Designing a nanobody against a bacterial VOC family protein

The binder covers a surface where a helix meets several loops and strand ends, mixing nonpolar side chains with charged ones. The target is a bacterial VOC family protein, and the binder is a nanobody with three binding loops, CDR1 to CDR3. No binding data lie behind this tutorial: every structure and outcome is a computed prediction.

Target sequence: MIRGFDHIVLTVSDPEATAAFYDRALGLPMLRQGGRLAMACGSQKINLHRAGAEIVPHAARPTPGGADFCLRASCPLDAVIRRLEEAGVALEMGPVQRSGALGSMQSVYFRDLDGNLVEIADYQGID

Starting binder: QVQLQESGGGLVQAGGSLRLSCAASGSGFRLLPVGWYRQAPGKEREFVAAIYLSGYTNYADSVKGRFTISRDNAKNTVYLQMNSLKPEDTAVYYCAVIVLTGSIGSYWGQGTQVTVSS

The predicted pose of the binder on its target:
Amino acid sequence: MIRGFDHIVLTVSDPEATAAFYDRALGLPMLRQGGRLAMACGSQKINLHRAGAEIVPHAARPTPGGADFCLRASCPLDAVIRRLEEAGVALEMGPVQRSGALGSMQSVYFRDLDGNLVEIADYQGID
Amino acid sequence: QVQLQESGGGLVQAGGSLRLSCAASGSGFRLLPVGWYRQAPGKEREFVAAIYLSGYTNYADSVKGRFTISRDNAKNTVYLQMNSLKPEDTAVYYCAVIVLTGSIGSYWGQGTQVTVSS
């Protein structure tokens, strides 16, 4: 009945700055339609709501910095780490071994502009 | 571009306190995460504390409970209150921001020396 995620929503302090951050840090393209911002992520997207001006309907407690999520890398984790370093983004943790939805994986963690926790996972040989 | 000015360093006895300031100026500056880092002679630069746009703060384990980061948006200044200082805290302290307007990169101040004598 359900195939997976289509999109999630982040409530953020500054949608334009957030989209620019993810483009620089991870290469996620900005999507702009009808004055709304999103970031493309594989066959999915991440929609952005401005804190205090959230689009209805929205989460019961739309909170900047309240997200904790994992994205799958399509390249070796070393390349992700190098891009983060070039963007001036420090790792909070990793590389470390984790258990993900598809089994064992290697992960790194960093924070975005609002302090959302972002994990990048590499399943090494699964993609 | 963004210009960063650190101040407040100096010589202090162990158990003492200092407050570091990081004032940001320049065109195109936006509210961005501000971090404090430190580097002791012959050692790698290490993370100390950060404050995010949401107001979330994060600290290295070695400074938790002793250091407090805060922001004064009216003065466009970020502070690091350092209490219960130890000789191990001796280092050059740098503030850093990530600038997203027109360019990618970290901006670092020139650093301020903190020396904690036993």

Numbering is sequential along each chain, not by an antibody scheme. Mutations are always in the binder. Each candidate is built from, and compared with, the best design so far, called the template.

1. Q: Does Y52L+V99L improve recognition of the target? A: No, predicted recognition is far worse. In the template, CDR2's Tyr52 rests against target Arg111, Leu113, Asp114 and Gly115, while CDR3's Val99 has a backbone hydrogen bond with target Arg24. The candidate has no reliable pose, and either mutation could be responsible.

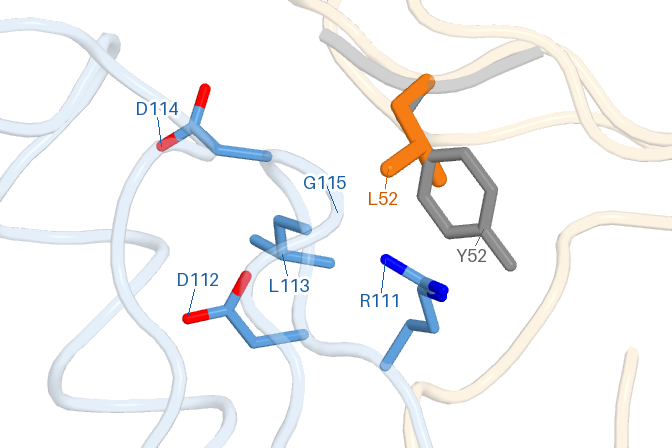
Y52L laid onto the template's pose near target Arg111 to Gly115, with the old side chain gray, the new one orange and target residues blue. Dashes in these pictures mark polar contacts in a single prediction; some don't hold up in repeat predictions, and the text doesn't count them.

2. Q: Would P33Q+N58K make the binder better? A: Probably, yes, by a large predicted margin. Lys58 replaces a hydrogen bond to target Glu92 with a salt bridge, an attraction between opposite charges. In CDR1, Gln33 only grazes target Leu113, where proline packed, but binder Leu32 now meets Leu113 and target Ala17. Binder Ile104 gains target Phe21, while binder Tyr56 loses its hydrogen bond to target Arg111. The credit cannot be divided, and both mutations enter the template.

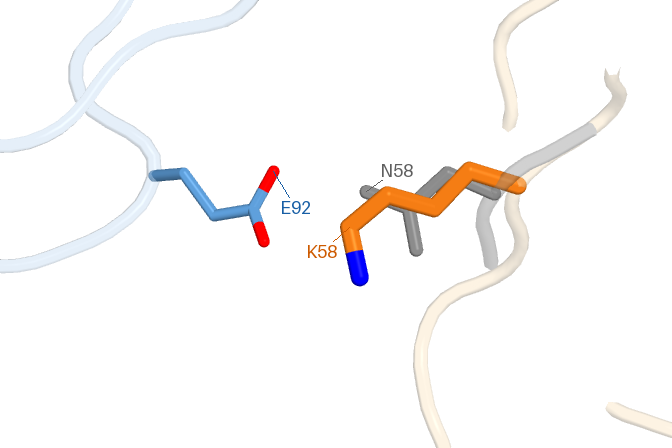
N58K beside target Glu92.

3. Q: Suppose L53F+L100K were introduced. What would happen to binding? A: It is predicted to weaken greatly. Phe53 keeps leucine's contacts and adds target Asp14. Lys100 gives up packing on target Ala17 and merely brushes Asp14. A charge may suit that nonpolar spot poorly, though the bulkier Phe53 could also be at fault.

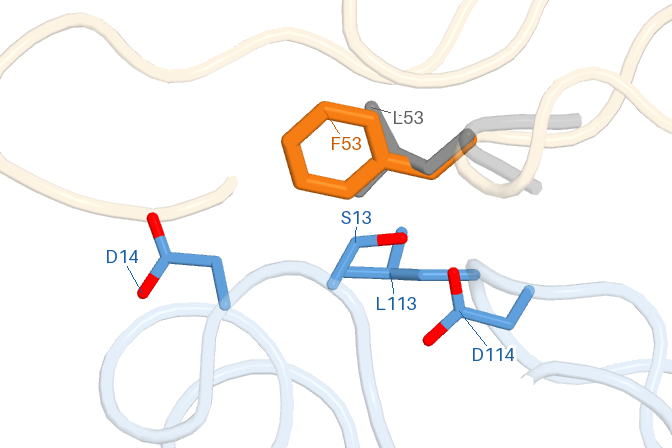
L53F with target Ser13, Asp14, Leu113 and Asp114.

4. Q: Can R30N out-bind the template? A: No, it falls short in the prediction. CDR1's Arg30 forms a salt bridge with target Asp14, whereas the shorter, neutral asparagine makes no lasting contact. Losing the charge pair likely explains the drop.

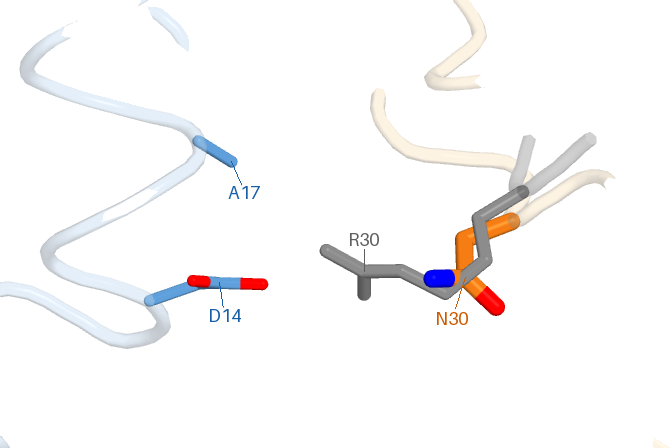
R30N near target Asp14 and Ala17.

5. Q: Weaker or stronger: the binder with Y52I+S54T? A: Much weaker, as modelled, with no dependable pose. Binder Tyr52 and Ser54 both lie against the target loop bearing Asp114, to which the serine hydrogen-bonds. Both replacements branch close to the backbone and might crowd this fit.

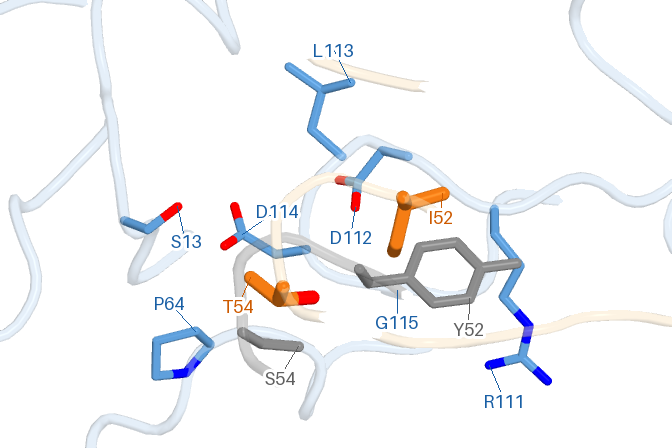
Y52I+S54T near target Ser13, Pro64 and Arg111 to Gly115.

6. Q: Does L100Y+I104D improve recognition? A: No, computed recognition worsens sharply. Tyr100 extends along the target helix from Ala17 to Glu16 and Ala20. Asp104 still touches target Ala20 and Arg24 but loses isoleucine's contact with Phe21, and forms no salt bridge. A charge beside nonpolar residues may be costly, although neither mutation is tested alone.

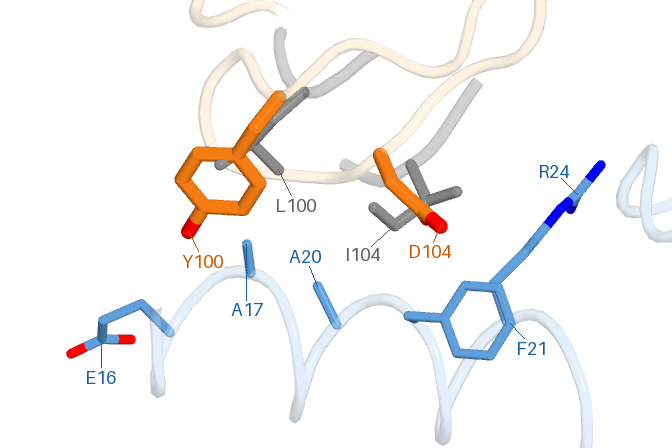
L100Y+I104D against target Glu16, Ala17, Ala20, Phe21 and Arg24.

7. Q: Would L53V make the binder better? A: Probably not; the prediction looks far worse and settles on no clear pose. Binder Leu53 nestles against target Ser13 and Leu113, and hydrogen-bonds to the latter backbone to backbone. Valine is also nonpolar, so its shorter, differently branched shape is the likely problem.

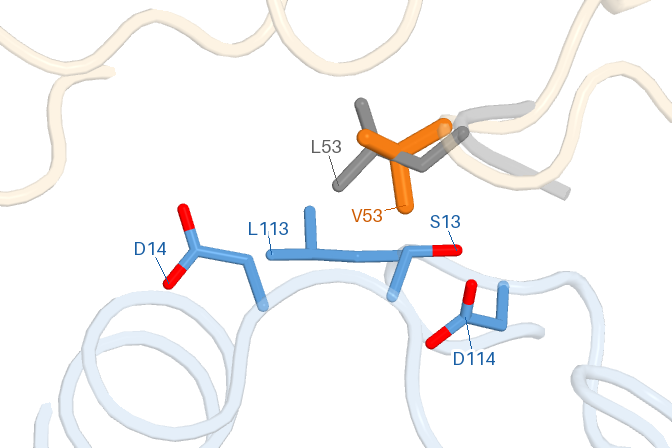
L53V near target Ser13, Asp14, Leu113 and Asp114.

8. Q: Suppose Y52F+K58R were introduced. What would happen to binding? A: Little change is predicted, so the template stays. Phe52 keeps tyrosine's contacts, suggesting that the hydroxyl is dispensable. Arg58 preserves the salt bridge to target Glu92 but also lies against the like-charged target Arg111.

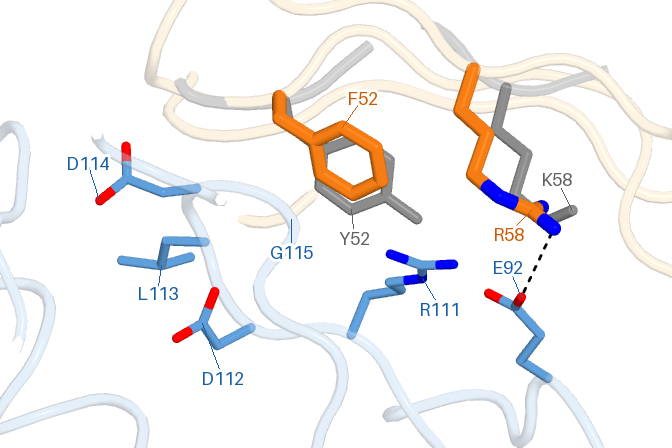
Y52F+K58R with target Glu92 and Arg111 to Gly115.

9. Q: Can R30L+I104Y out-bind the template? A: No, it is predicted to fall far short, without a convincing pose. Leu30 cannot form a salt bridge with target Asp14, a loss already costly in candidate 4. Tyr104 may also be too bulky where isoleucine meets target Ala20, Phe21 and Arg24.

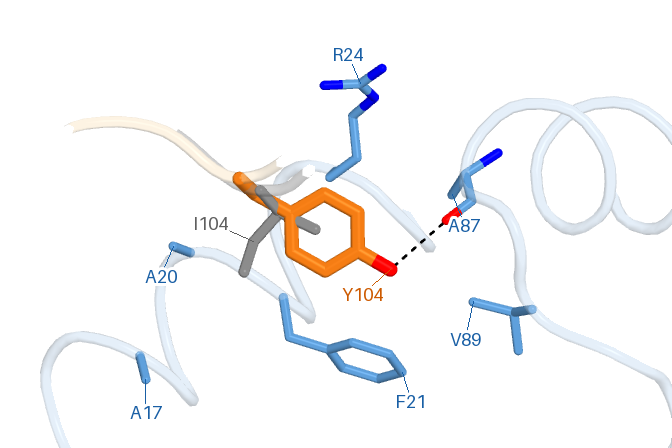
I104Y near target Ala17, Ala20, Phe21, Arg24, Ala87 and Val89.

10. Q: Weaker or stronger: the binder with S54A? A: Weaker, by prediction. Ala54 still touches target Pro64 but loses serine's packing and hydrogen bonding with target Asp114. Contacts shift elsewhere too, yet the small hydroxyl seems to help hold CDR2 in place.

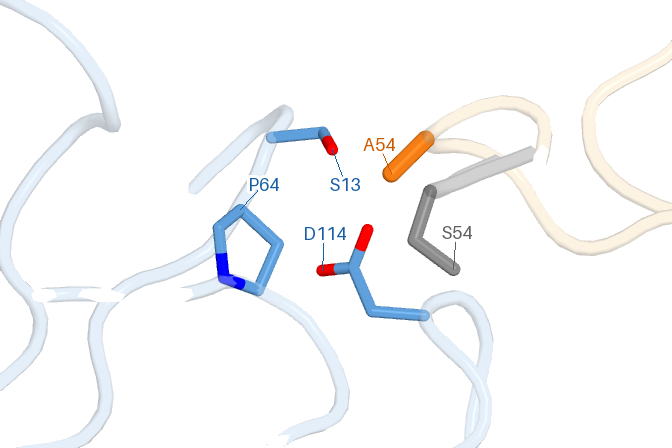
S54A with target Ser13, Pro64 and Asp114.

11. Q: Does Y52L+S106H improve recognition? A: No, modelled recognition is much poorer, and no pose is trustworthy. CDR3's Ser106 only skims target Ala87 and Gly88. As in candidate 1, the ring at binder position 52 is gone, which raises suspicion without clearing the histidine.

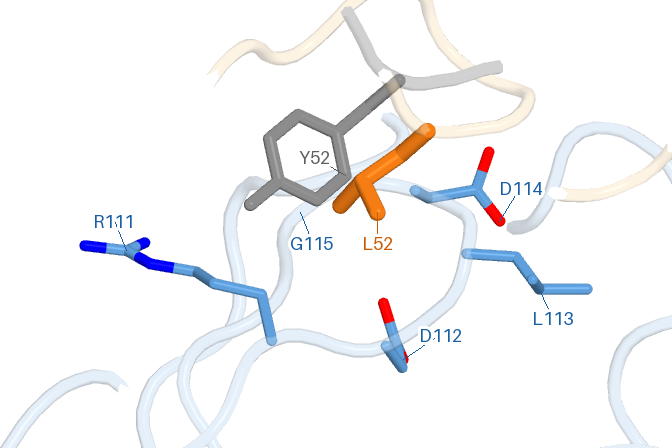
Y52L near target Arg111 to Gly115.

12. Q: Would Y52N+K58H make the binder better? A: Probably not; it looks far worse in the model, with its placement uncertain. Asn52 lacks the broad ring that covers the target loop, and the mostly neutral His58 is a poor substitute for lysine opposite target Glu92.

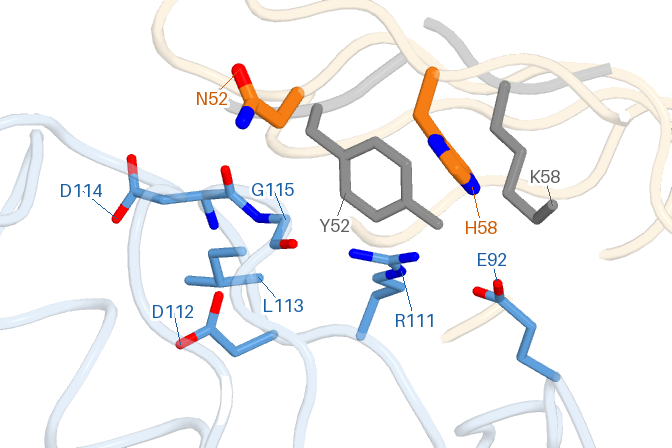
Y52N+K58H near target Glu92 and Arg111 to Gly115.

13. Q: Suppose Y52N alone were introduced. What would happen to binding? A: It is expected to weaken severely. The pose is unreliable even with binder Lys58 intact, so this mutation suffices for a decline like candidate 12's. A small polar side chain apparently cannot replace the ring against target Arg111 and Leu113 to Gly115.

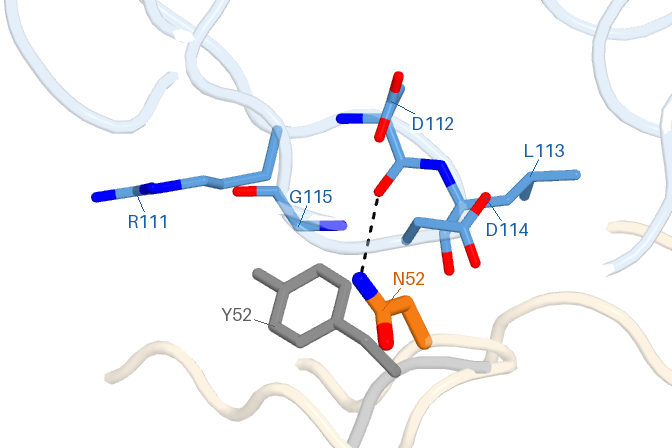
Y52N near target Arg111 to Gly115.

14. Q: Can L100F out-bind the template? A: Yes, it is predicted to, and it becomes the template. Leucine packs against target Ala17, while the ring also covers Glu16 and Ala20. Small alanines plausibly leave room for a flat side chain on the helix. Tyrosine reached the same residues in candidate 6, so that decline may stem from I104D or the extra hydroxyl.

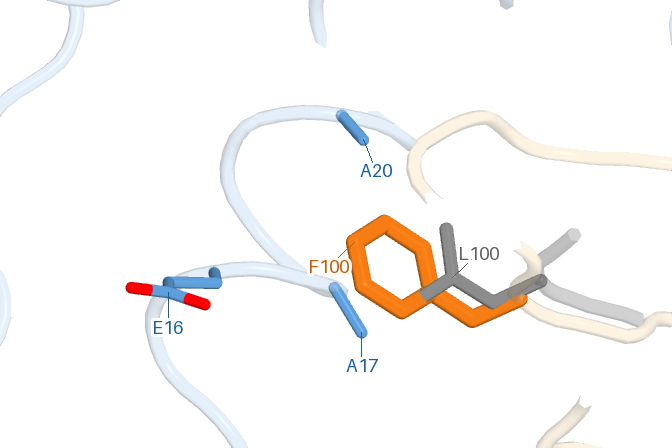
L100F against target Glu16, Ala17 and Ala20.

15. Q: Weaker or stronger: the binder with Y56G? A: Weaker, as computed. CDR2's Tyr56 only brushes target Asp114, and glycine makes no steady contact. That small loss explains little. Glycine may loosen the loop, and binder Phe100 also slips off target Ala20.

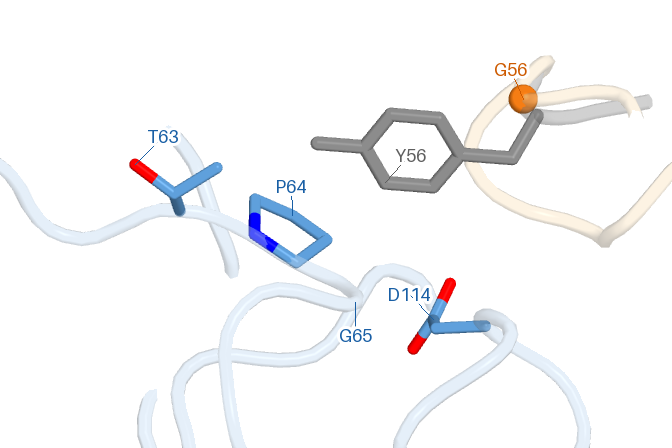
Y56G near target Thr63, Pro64, Gly65 and Asp114.

16. Q: Does Y52F+L53V improve recognition? A: No, predicted recognition drops steeply. Both positions keep their contacts and Val53 adds target Asp114, but binder Ser54 loses its backbone hydrogen bond to that aspartate. Valine is the likelier cause, since it did badly alone and Phe52 was tolerated in candidate 8.

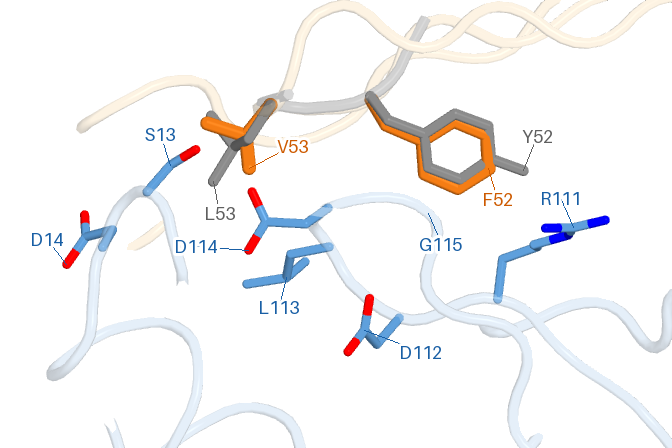
Y52F+L53V with target Ser13, Asp14 and Arg111 to Gly115.

17. Q: Would Y56K+I98E make the binder better? A: Probably not; it is modelled as far worse, with no settled pose. CDR3's Ile98 lightly touches target Phe21, Gly88 and Leu113, an uninviting setting for glutamate. Lys56 removes a ring and adds another charge, so the cause stays open.

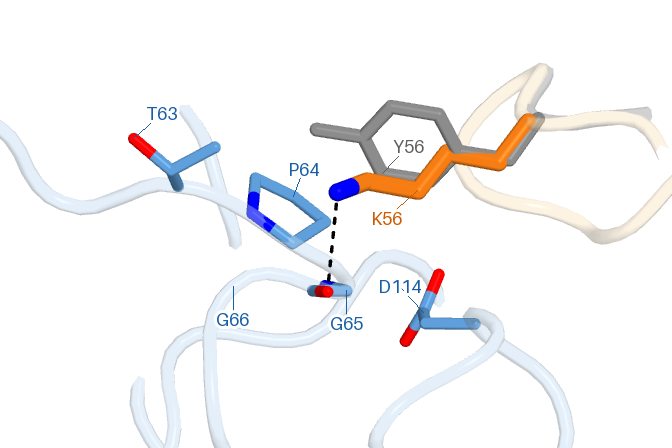
Y56K near target Thr63 to Gly66 and Asp114.

18. Q: Suppose Y56R were introduced. What would happen to binding? A: It would likely weaken a great deal, the model suggests. Where tyrosine grazed target Asp114, Arg56 hydrogen-bonds to the backbone of target Pro64 and packs against Gly65. These gains do not explain the result, and they show that extra contacts need not improve a design.

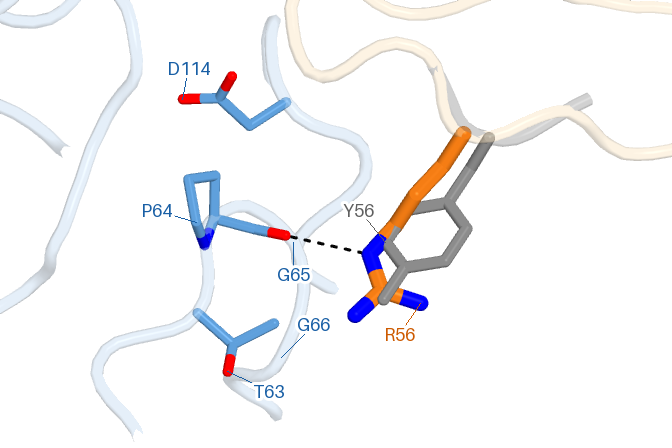
Y56R near target Thr63 to Gly66 and Asp114.

The best design overall is candidate 14, carrying P33Q+N58K+L100F. It is predicted to be far better than the start, and its interface is modelled with confidence.

Final binder: QVQLQESGGGLVQAGGSLRLSCAASGSGFRLLQVGWYRQAPGKEREFVAAIYLSGYTKYADSVKGRFTISRDNAKNTVYLQMNSLKPEDTAVYYCAVIVFTGSIGSYWGQGTQVTVSS

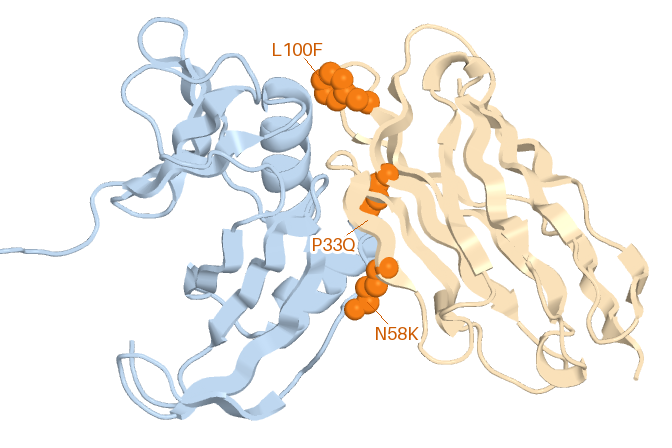
The final complex, with the target pale blue, the binder pale orange and side chains that differ from the start as orange spheres.

What does this target want? Against its loop around Leu113 and Asp114, the predictions favor an aromatic ring at binder position 52, leucine at 53 and serine's small hydroxyl at 54. Along its helix, they favor nonpolar side chains: binder Phe100 over Glu16, Ala17 and Ala20, Ile104 against Phe21 and Arg24, and Leu32 between Ala17 and Leu113. They also favor positive charges at binder positions 30 and 58, facing target Asp14 and Glu92, though Lys58's benefit is never separated from Gln33's.

The predictions argue against removing the ring at binder position 52, shortening Leu53, dropping the charge at 30 or the hydroxyl at 54, and replacing Tyr56 with glycine or arginine, despite its light contact. Charges at binder positions 98, 100 and 104 also look unwise, although that evidence comes only from paired mutations.